We start with an antibody Fv sitting against an SHSP (small heat shock protein) domain-containing protein from a Planctomycetota bacterium. All the structures and binding outcomes here are computed, and none has been measured in an assay.

The target sequence is: MHPLRRRTVVLVPIDFWERVNQLHREVNRLFDEALRAVRPALIFDTHIELIPPVDICVDEAFVTVVVALPGALPEDVDVALEGDDTLVVRGRIERPVWGRVVQQECRFGPFERHIRLPERVETANLSEAEMSEGLLVVRLRRKRL

The starting design, numbered sequentially along each chain, is: VH: EVQLVESGGGLVQPGGSLRLSCAASGFTFSDADIHWVRQAPGKGLEWVGLILVKYDYPIYDPKFQDRATISADNSKNTAYLQMNSLRAEDTAVYYCARSDDRGIAYWGQGTLVTVSS VL: DIQMTQSPSSLSASVGDRVTITCRASRDVSKYLNWYQQKPGKAPKVLIYYADKLEEGVPSRFSGSGSGTDYTLTISSLQPEDFATYYCLQESGPRSTFGQGTKVEIK

Predicted starting complex, target first:
């Protein structure tokens, strides 16, 4: 018969618990999305956080961040760098009025994403940020050190 | 001190293959961008491609895309260029090089590949 | 793909002359243009990067200028050791391209 615990304490890095909590929030978000798909009128007043999907691509010169923001207007989206390693994308997607909502799967409202970049980037210029066809594309020049 | 040393050059038959090595030292190889540049006798510099070692991701000039393979082995601090279907015009000195914010700044001495029947 | 055209392809000059070499890109490279010197049997050596920044240890007689598509390397007073071939390289992305080179010969 082994003890109920082989160790009284398991030391886990602080970022592990942050990752577990992040996963927990994502699972809850997916459950809310599933419930809205089946019973949209019942859960219409449920507040679901808008978390825009993100891709990150690299080439010789650029780290390119692509953010899916369907329905966002360029004037309603702010892009900034925190230091040289984190892109912040914040804003709001306004829902137009089309009548009574009887099923809701589209996401509207405020959003804020802090995107950790895979490498350091030059901080002097964000002139390569564009919105087209529901995508925000931010080209960040690599530091290459 | 940054060093890059090419090897694997020599005489190759037309239609054959080359596999060049670029042994690197004096920098963190796993974060590096490693280029291959060639120069035919009496001709200018020609960029073949690079590998983003951090992402294990090669990028090629389109003229070499179909027959070149650039790779890296972090355990050996070594990058490689494989080229197939060699022709006489592939005769060149092949350089490996590392880039930083000054561009392609650190060069090896080059290795000669001669394609001759 | 960006084409780089150097001019002239070669030139002859005397010690003490002012030498000017140009590169023209087929599209805007936003000053991501470098200049290299290569002597026979040697690997290229960086002279100028980001269009106008002088590499450490390079003599001040070398200078670069330009923006957009047109860039210039200038040697203010040519010295015996400056007889070499010079190349421009664009690195504005996603791929790098060399100019065809300019050979500087003694007159």
């Amino acid at each position: 018969m082994h003890p109920l615990r082989r160790r009284t304490v398991v030391l886990v890095p602080i970022d592990f618990w942050e990752r577990v909590n992040q996963l927990h929030r994502e699972v809850n978000r997916l459950f809310d999305e599933a419930l809205r798909a089946v019973r949209p009128a019942l859960i219409f007043d449920t507040h679901i956080e808008l978390i825009p999907p993100v891709d990150i691509c690299v080439d010789e010169a650029f780290v390119t961040v692509v953010v899916a923001l369907p329905g966002a207007l360029p004037e309603d989206v702010d892009v900034a760098l925190e230091g040289d390693d984190t892109l912040v994308v914040r804003g709001r997607i306004e829902r137009p009025v089309w009548g009574r909502v009887v099923q809701q799967e589209c996401r509207f409202g405020p959003f804020e994403r802090h995107i950790r970049l895979p490498e350091r980037v030059e901080t002097a210029n964000l002139s390569e940020a564009e919105m087209s066809e529901g995508l925000l594309v931010v080209r960040l020049r690599r530091k290459r050190l | 001190e940054v060093q890059l040393v090419e090897s694997g050059g020599g005489l190759v038959q037309p239609g054959g293959s080359l596999r060049l090595s670029c042994a690197a030292s004096g920098f963190t190889f796993s974060d590096a961008d490693i280029h291959w540049v060639r120069q035919a006798p009496g001709k200018g510099l020609e960029w073949v491609g690079l590998i983003l070692v951090k992402y294990d991701y090669p990028i090629y000039d389109p003229k070499f895309q179909d027959r070149a393979t650039i790779s890296a082995d972090n355990s050996k601090n070594t990058a490689y260029l494989q080229m197939n279907s060699l022709r006489a015009e592939d005769t060149a000195v092949y350089y490996c090089a590392r880039s930083d914010d000054r561009g392609i700044a650190y060069w090896g001495q080059g290795t000669l590949v001669t394609v001759s029947s | 793909d960006i084409q780089m055209t150097q001019s002239p392809s070669s030139l002859s000059a005397s010690v003490g002359d002012r030498v000017t070499i140009t590169c023209r890109a087929s599209r805007d490279v936003s000053k991501y243009l470098n200049w290299y010197q290569q002597k026979p049997g040697k690997a290229p050596k960086v002279l100028i990067y980001y269009a106008d920044k002088l590499e450490e240890g390079v003599p001040s007689r070398f200078s670069g200028s330009g923006s957009g598509t047109d860039y210039t390397l200038t040697i203010s007073s040519l010295q015996p050791e400056d007889f070499a071939t010079y190349y421009c390289l664009q690195e504005s992305g996603p791929r790098s391209t060399f100019g065809q080179g300019t050979k500087v010969e003694i007159k």

VH CDR-H2 lies across the target's V58, D59, E60, P118 and E119, while VH D33 pairs with R142. CDR-H3 hydrogen-bonds to R144, and VL reaches E60, R141 and R144. Each step modifies the best design so far, which we call the template.

Our first step is VL Y32→D + P94→A + S96→G. Y32 rests against the target's R141, P94 against D59, and S96 hydrogen-bonds to E60. According to the prediction, this variant binds far worse than the template. It has no reliable placement on the target. Losing an aromatic face and a hydroxyl could both matter, but we cannot separate the three substitutions.

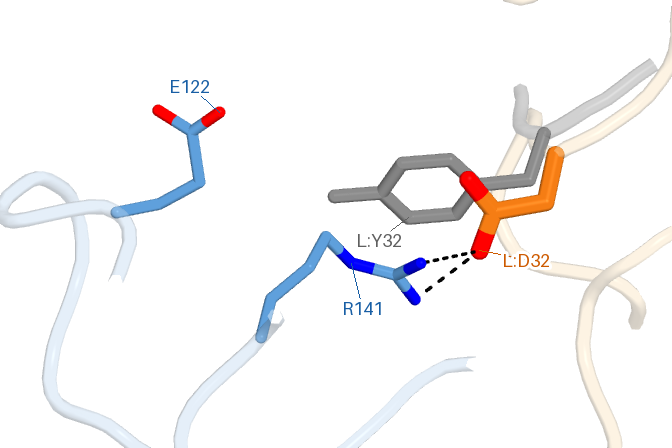
VL Y32→D near the target's E122 and R141, with the old side chain gray, the new one orange and target residues blue. Throughout, dashed lines are the polar contacts of just the one model drawn; the text goes by what most predictions agree on, which may be fewer bonds.

Next comes VH Y55→A. This tyrosine lies against the target's V58 and P118 and hydrogen-bonds to E119. In the model, the substitution appears to impair binding severely. No convincing pose remains, probably because alanine can neither cover that nonpolar patch nor reach the glutamate.

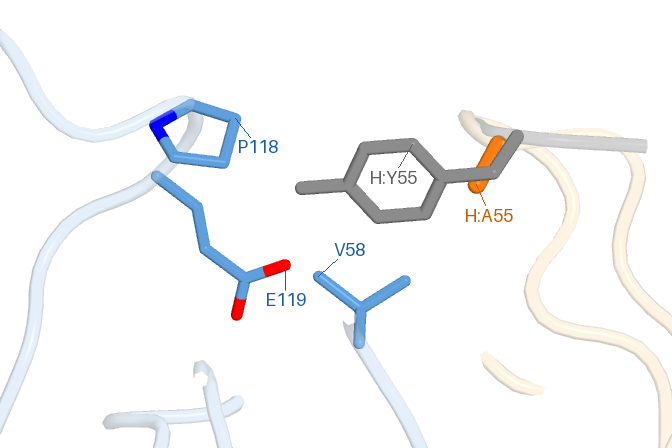
VH Y55→A, overlaid, with the target's V58, P118 and E119.

Now take VL G93→I, where the CDR-L3 glycine only grazes the target's A61. The variant's predicted binding outperforms the template's, so it becomes our template. The isoleucine makes no lasting contact itself. However, VL P94 now meets E60 and A61, VL Y32 hydrogen-bonds to E122, and VL E91 no longer sits close to the like charge of E60. Replacing a flexible glycine may reshape the loop to its neighbours' benefit.

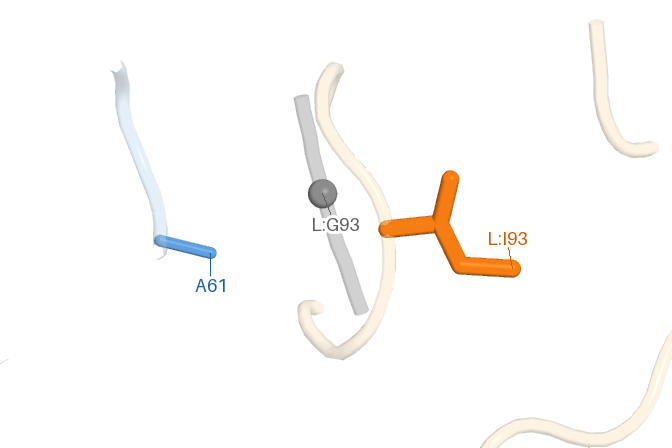
VL G93→I beside the target's A61.

We turn to VH L52→W + VH K54→Q + VL E91→F. L52 touches the target's D59, K54 hydrogen-bonds to the P118 backbone, and E91 bonds to R141 and forms a salt bridge with R144. Our model estimates that the combination greatly diminishes binding. It finds no dependable pose. Two bulky rings may crowd this polar surface, and two charges vanish, but no single culprit is established.

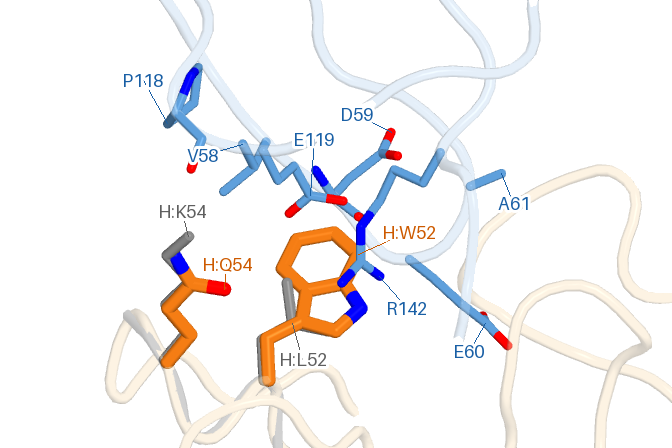
VH L52→W + K54→Q, overlaid, with the target's V58, D59, E60, A61, P118, E119 and R142.

Then we have VL S92→G, at a serine whose backbone hydrogen-bonds to the target's R141. Predicted affinity goes up, and we carry the glycine forward. It only brushes E60, A61 and F62, while VL Y32 gains a hydrogen bond to N125. Perhaps the loop settles more easily without a side chain here, though the contacts offer no clear explanation.

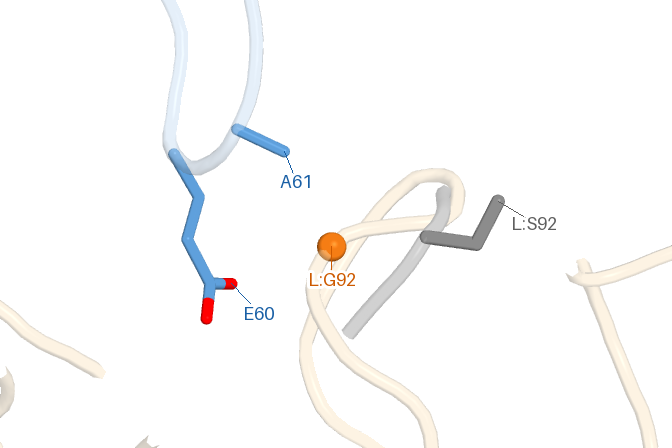
VL S92→G, overlaid, with the target's E60 and A61.

Consider VL E91→D. The glutamate now forms salt bridges with the target's R141 and R144, plus a backbone hydrogen bond to R141. Computationally, the variant binds comparably to the template, which stays. The shorter aspartate lets go of R141 but lies against R144 and keeps that salt bridge, suggesting that pairing with both arginines is unnecessary.

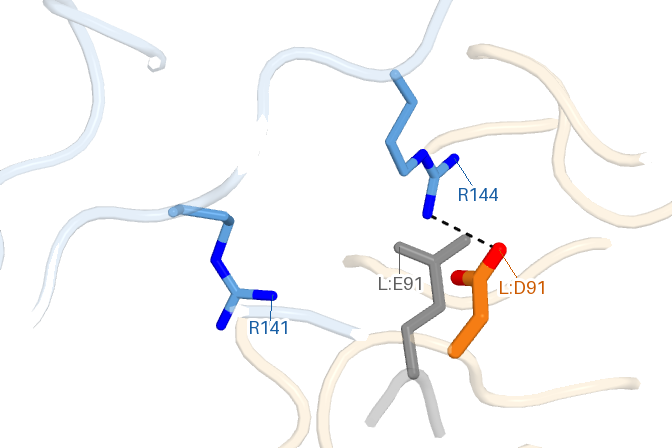
VL E91→D with the target's R141 and R144.

VL E91→S replaces that same arginine-bridging glutamate with a small, neutral residue. According to the prediction, it binds about as well as the template, so we keep the glutamate. Serine makes only glancing contacts, and VL Y50 loses a hydrogen bond to the target's N125. Meanwhile, VL P94 meets D59 and the VL R95 backbone bonds to E60. These gains may compensate, or the salt bridges may simply add little.

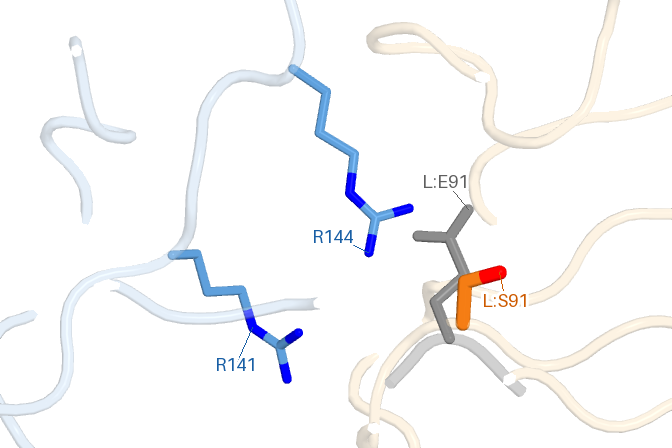
VL E91→S with the target's R141 and R144.

Along the loop is VL R95→S, at an arginine that scarcely touches the target's E60. The substitution appears to impair modelled binding, and we leave it behind. Serine is just as marginal, but the bonds from VL Y32 to N125 and from the VL E91 backbone to R141 disappear. The arginine may support the loop's shape, or offer useful positive charge near E60.

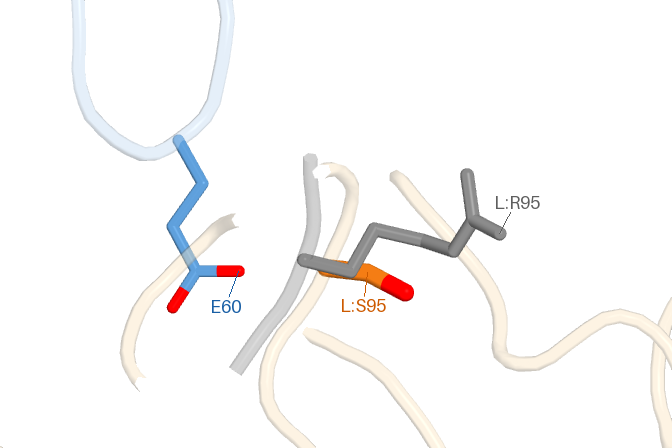
VL R95→S near the target's E60.

Our next step is VH I104→L + VL E91→D + VL P94→N. I104 has no stable target contact, E91 bridges R141 and R144, and P94 lightly touches E60. In predicted binding, this variant outperforms the template and replaces it. L104 still makes no steady contact, while D91 concentrates on R144 through packing, a salt bridge and a backbone hydrogen bond. N94 lies against D59 and bonds to the E60 backbone, and the VL R95 backbone also bonds to E60, although VL Y32 and Y50 release N125. Since E91→D alone was neutral, the new bonding around E60 is a plausible explanation, but neither of the other substitutions is tested alone.

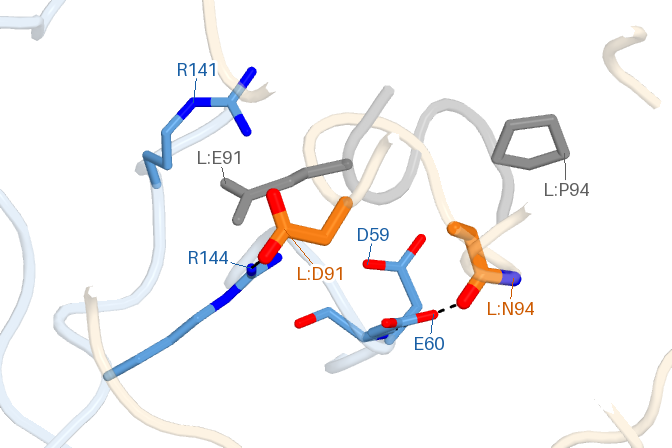
VL E91→D + P94→N with the target's D59, E60, R141 and R144.

Now for VH Y55→N + R98→K + D100→N. Y55 contacts the target's V58, P118 and E119, R98 hydrogen-bonds to the L145 backbone, and D100 skims R144 and L145. Our model estimates that binding is sharply diminished. The pose shifts, N55 hardly reaches P118 or E119, and VH K54 loses its bond to P118. K98 and N100 keep much the same contacts as before. Given the earlier alanine result, the missing tyrosine is our main suspect, though it is not isolated here.

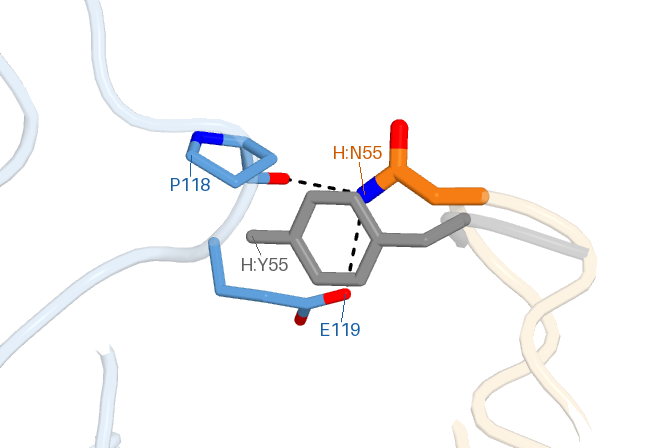
VH Y55→N, overlaid, with the target's P118 and E119.

Over in VL, we try S30→E + G92→S + N94→S. S30 grazes the target's R141, the G92 backbone now bonds to it, and N94 engages D59 and the E60 backbone. Predicted affinity goes down, so the template stands. E30 gains a salt bridge with R141 but approaches the negative E128. S92 keeps the backbone bond, and VL Y32 gains a bond to E122. S94 touches D59 and E60, yet the hydrogen bonds from positions 94 and 95 to E60 are gone. Repulsion, lost bonds and undoing the helpful glycine could each contribute.

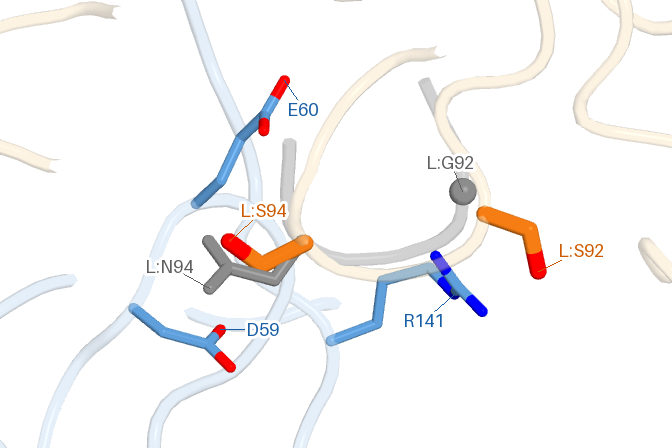
VL G92→S + N94→S with the target's D59, E60 and R141.

Back in CDR-H2, VH Y57→D changes a tyrosine that just brushes the target's V58. Computationally, the variant binds very unfavorably compared with the template. The model cannot place it with confidence. So light a contact does not explain this. The ring may support the loop, or aspartate may be repelled by the acidic D59 and E60.

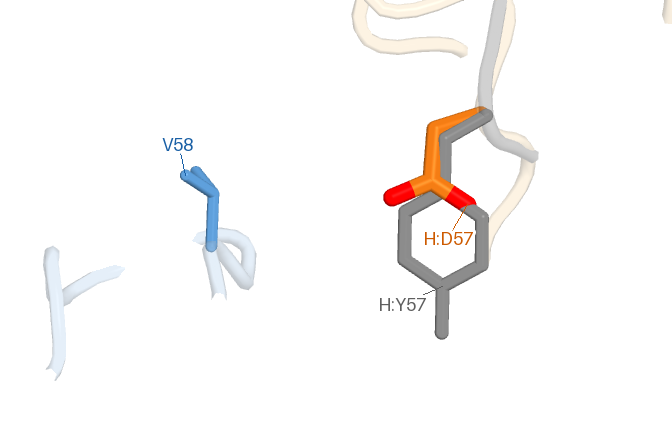
VH Y57→D, overlaid, with the target's V58.

Nearby is VH I59→L, where isoleucine sits against the target's D59 and E60. According to the prediction, the variant binds worse than the template. Leucine keeps both contacts, VH L52 gains one with V58, and VL Y32 and Y50 bond to N125 again. The contacts do not account for the loss, but isoleucine's branching close to the backbone may fit better.

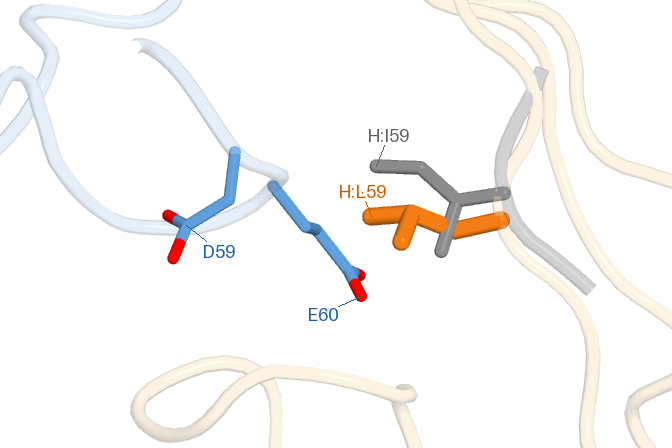
VH I59→L with the target's D59 and E60.

We come to VH D33→Q, at the CDR-H1 aspartate that forms a salt bridge with the target's R142. The substitution appears to impair predicted binding drastically. No trustworthy pose emerges. Glutamine is longer and uncharged, so this ion pair probably helps anchor the Fv.

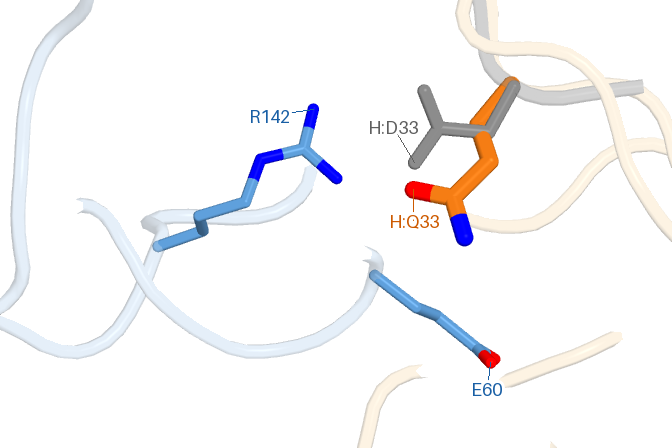
VH D33→Q, overlaid, with the target's E60 and R142.

Our best design therefore carries VH I104→L and VL E91→D + S92→G + G93→I + P94→N. It is predicted to bind far better than the start, with a confidently modelled interface.

Its sequence is: VH: EVQLVESGGGLVQPGGSLRLSCAASGFTFSDADIHWVRQAPGKGLEWVGLILVKYDYPIYDPKFQDRATISADNSKNTAYLQMNSLRAEDTAVYYCARSDDRGLAYWGQGTLVTVSS VL: DIQMTQSPSSLSASVGDRVTITCRASRDVSKYLNWYQQKPGKAPKVLIYYADKLEEGVPSRFSGSGSGTDYTLTISSLQPEDFATYYCLQDGINRSTFGQGTKVEIK

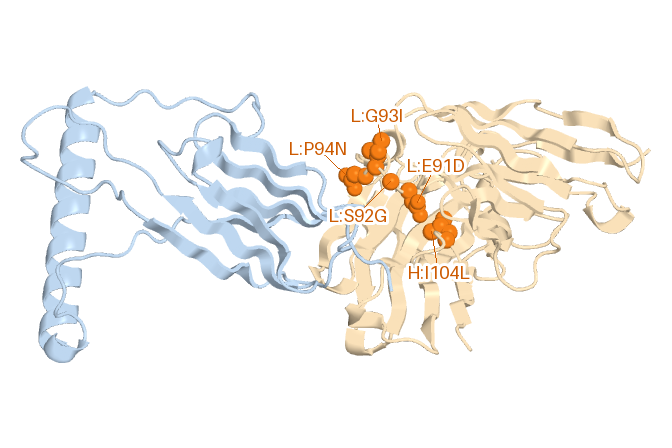
The whole final complex, with the target pale blue, the binder pale orange and side chains that differ from the start as orange spheres.

So what does this target want? The predictions favor a short acidic side chain at VH 33 facing R142, and tyrosine at VH 55 to cover V58 and P118 while bonding to E119. Near the target's V58 to E60, they favor keeping VH Y57 and I59.

The room for predicted gains lies in CDR-L3, with glycine at VL 92, isoleucine at 93 and, less certainly, asparagine at 94 to bond with the E60 backbone. VL 95 prefers arginine to serine, while VL 91 tolerates glutamate, aspartate or serine. VL Y32, VL S96, VH L52 and VH K54 look worth keeping, though they were changed only in groups.

The predictions argue against shrinking VH Y55, neutralizing VH D33 or placing acids near the target's own acidic residues. They also warn against assuming that a residue with little target contact is free to change.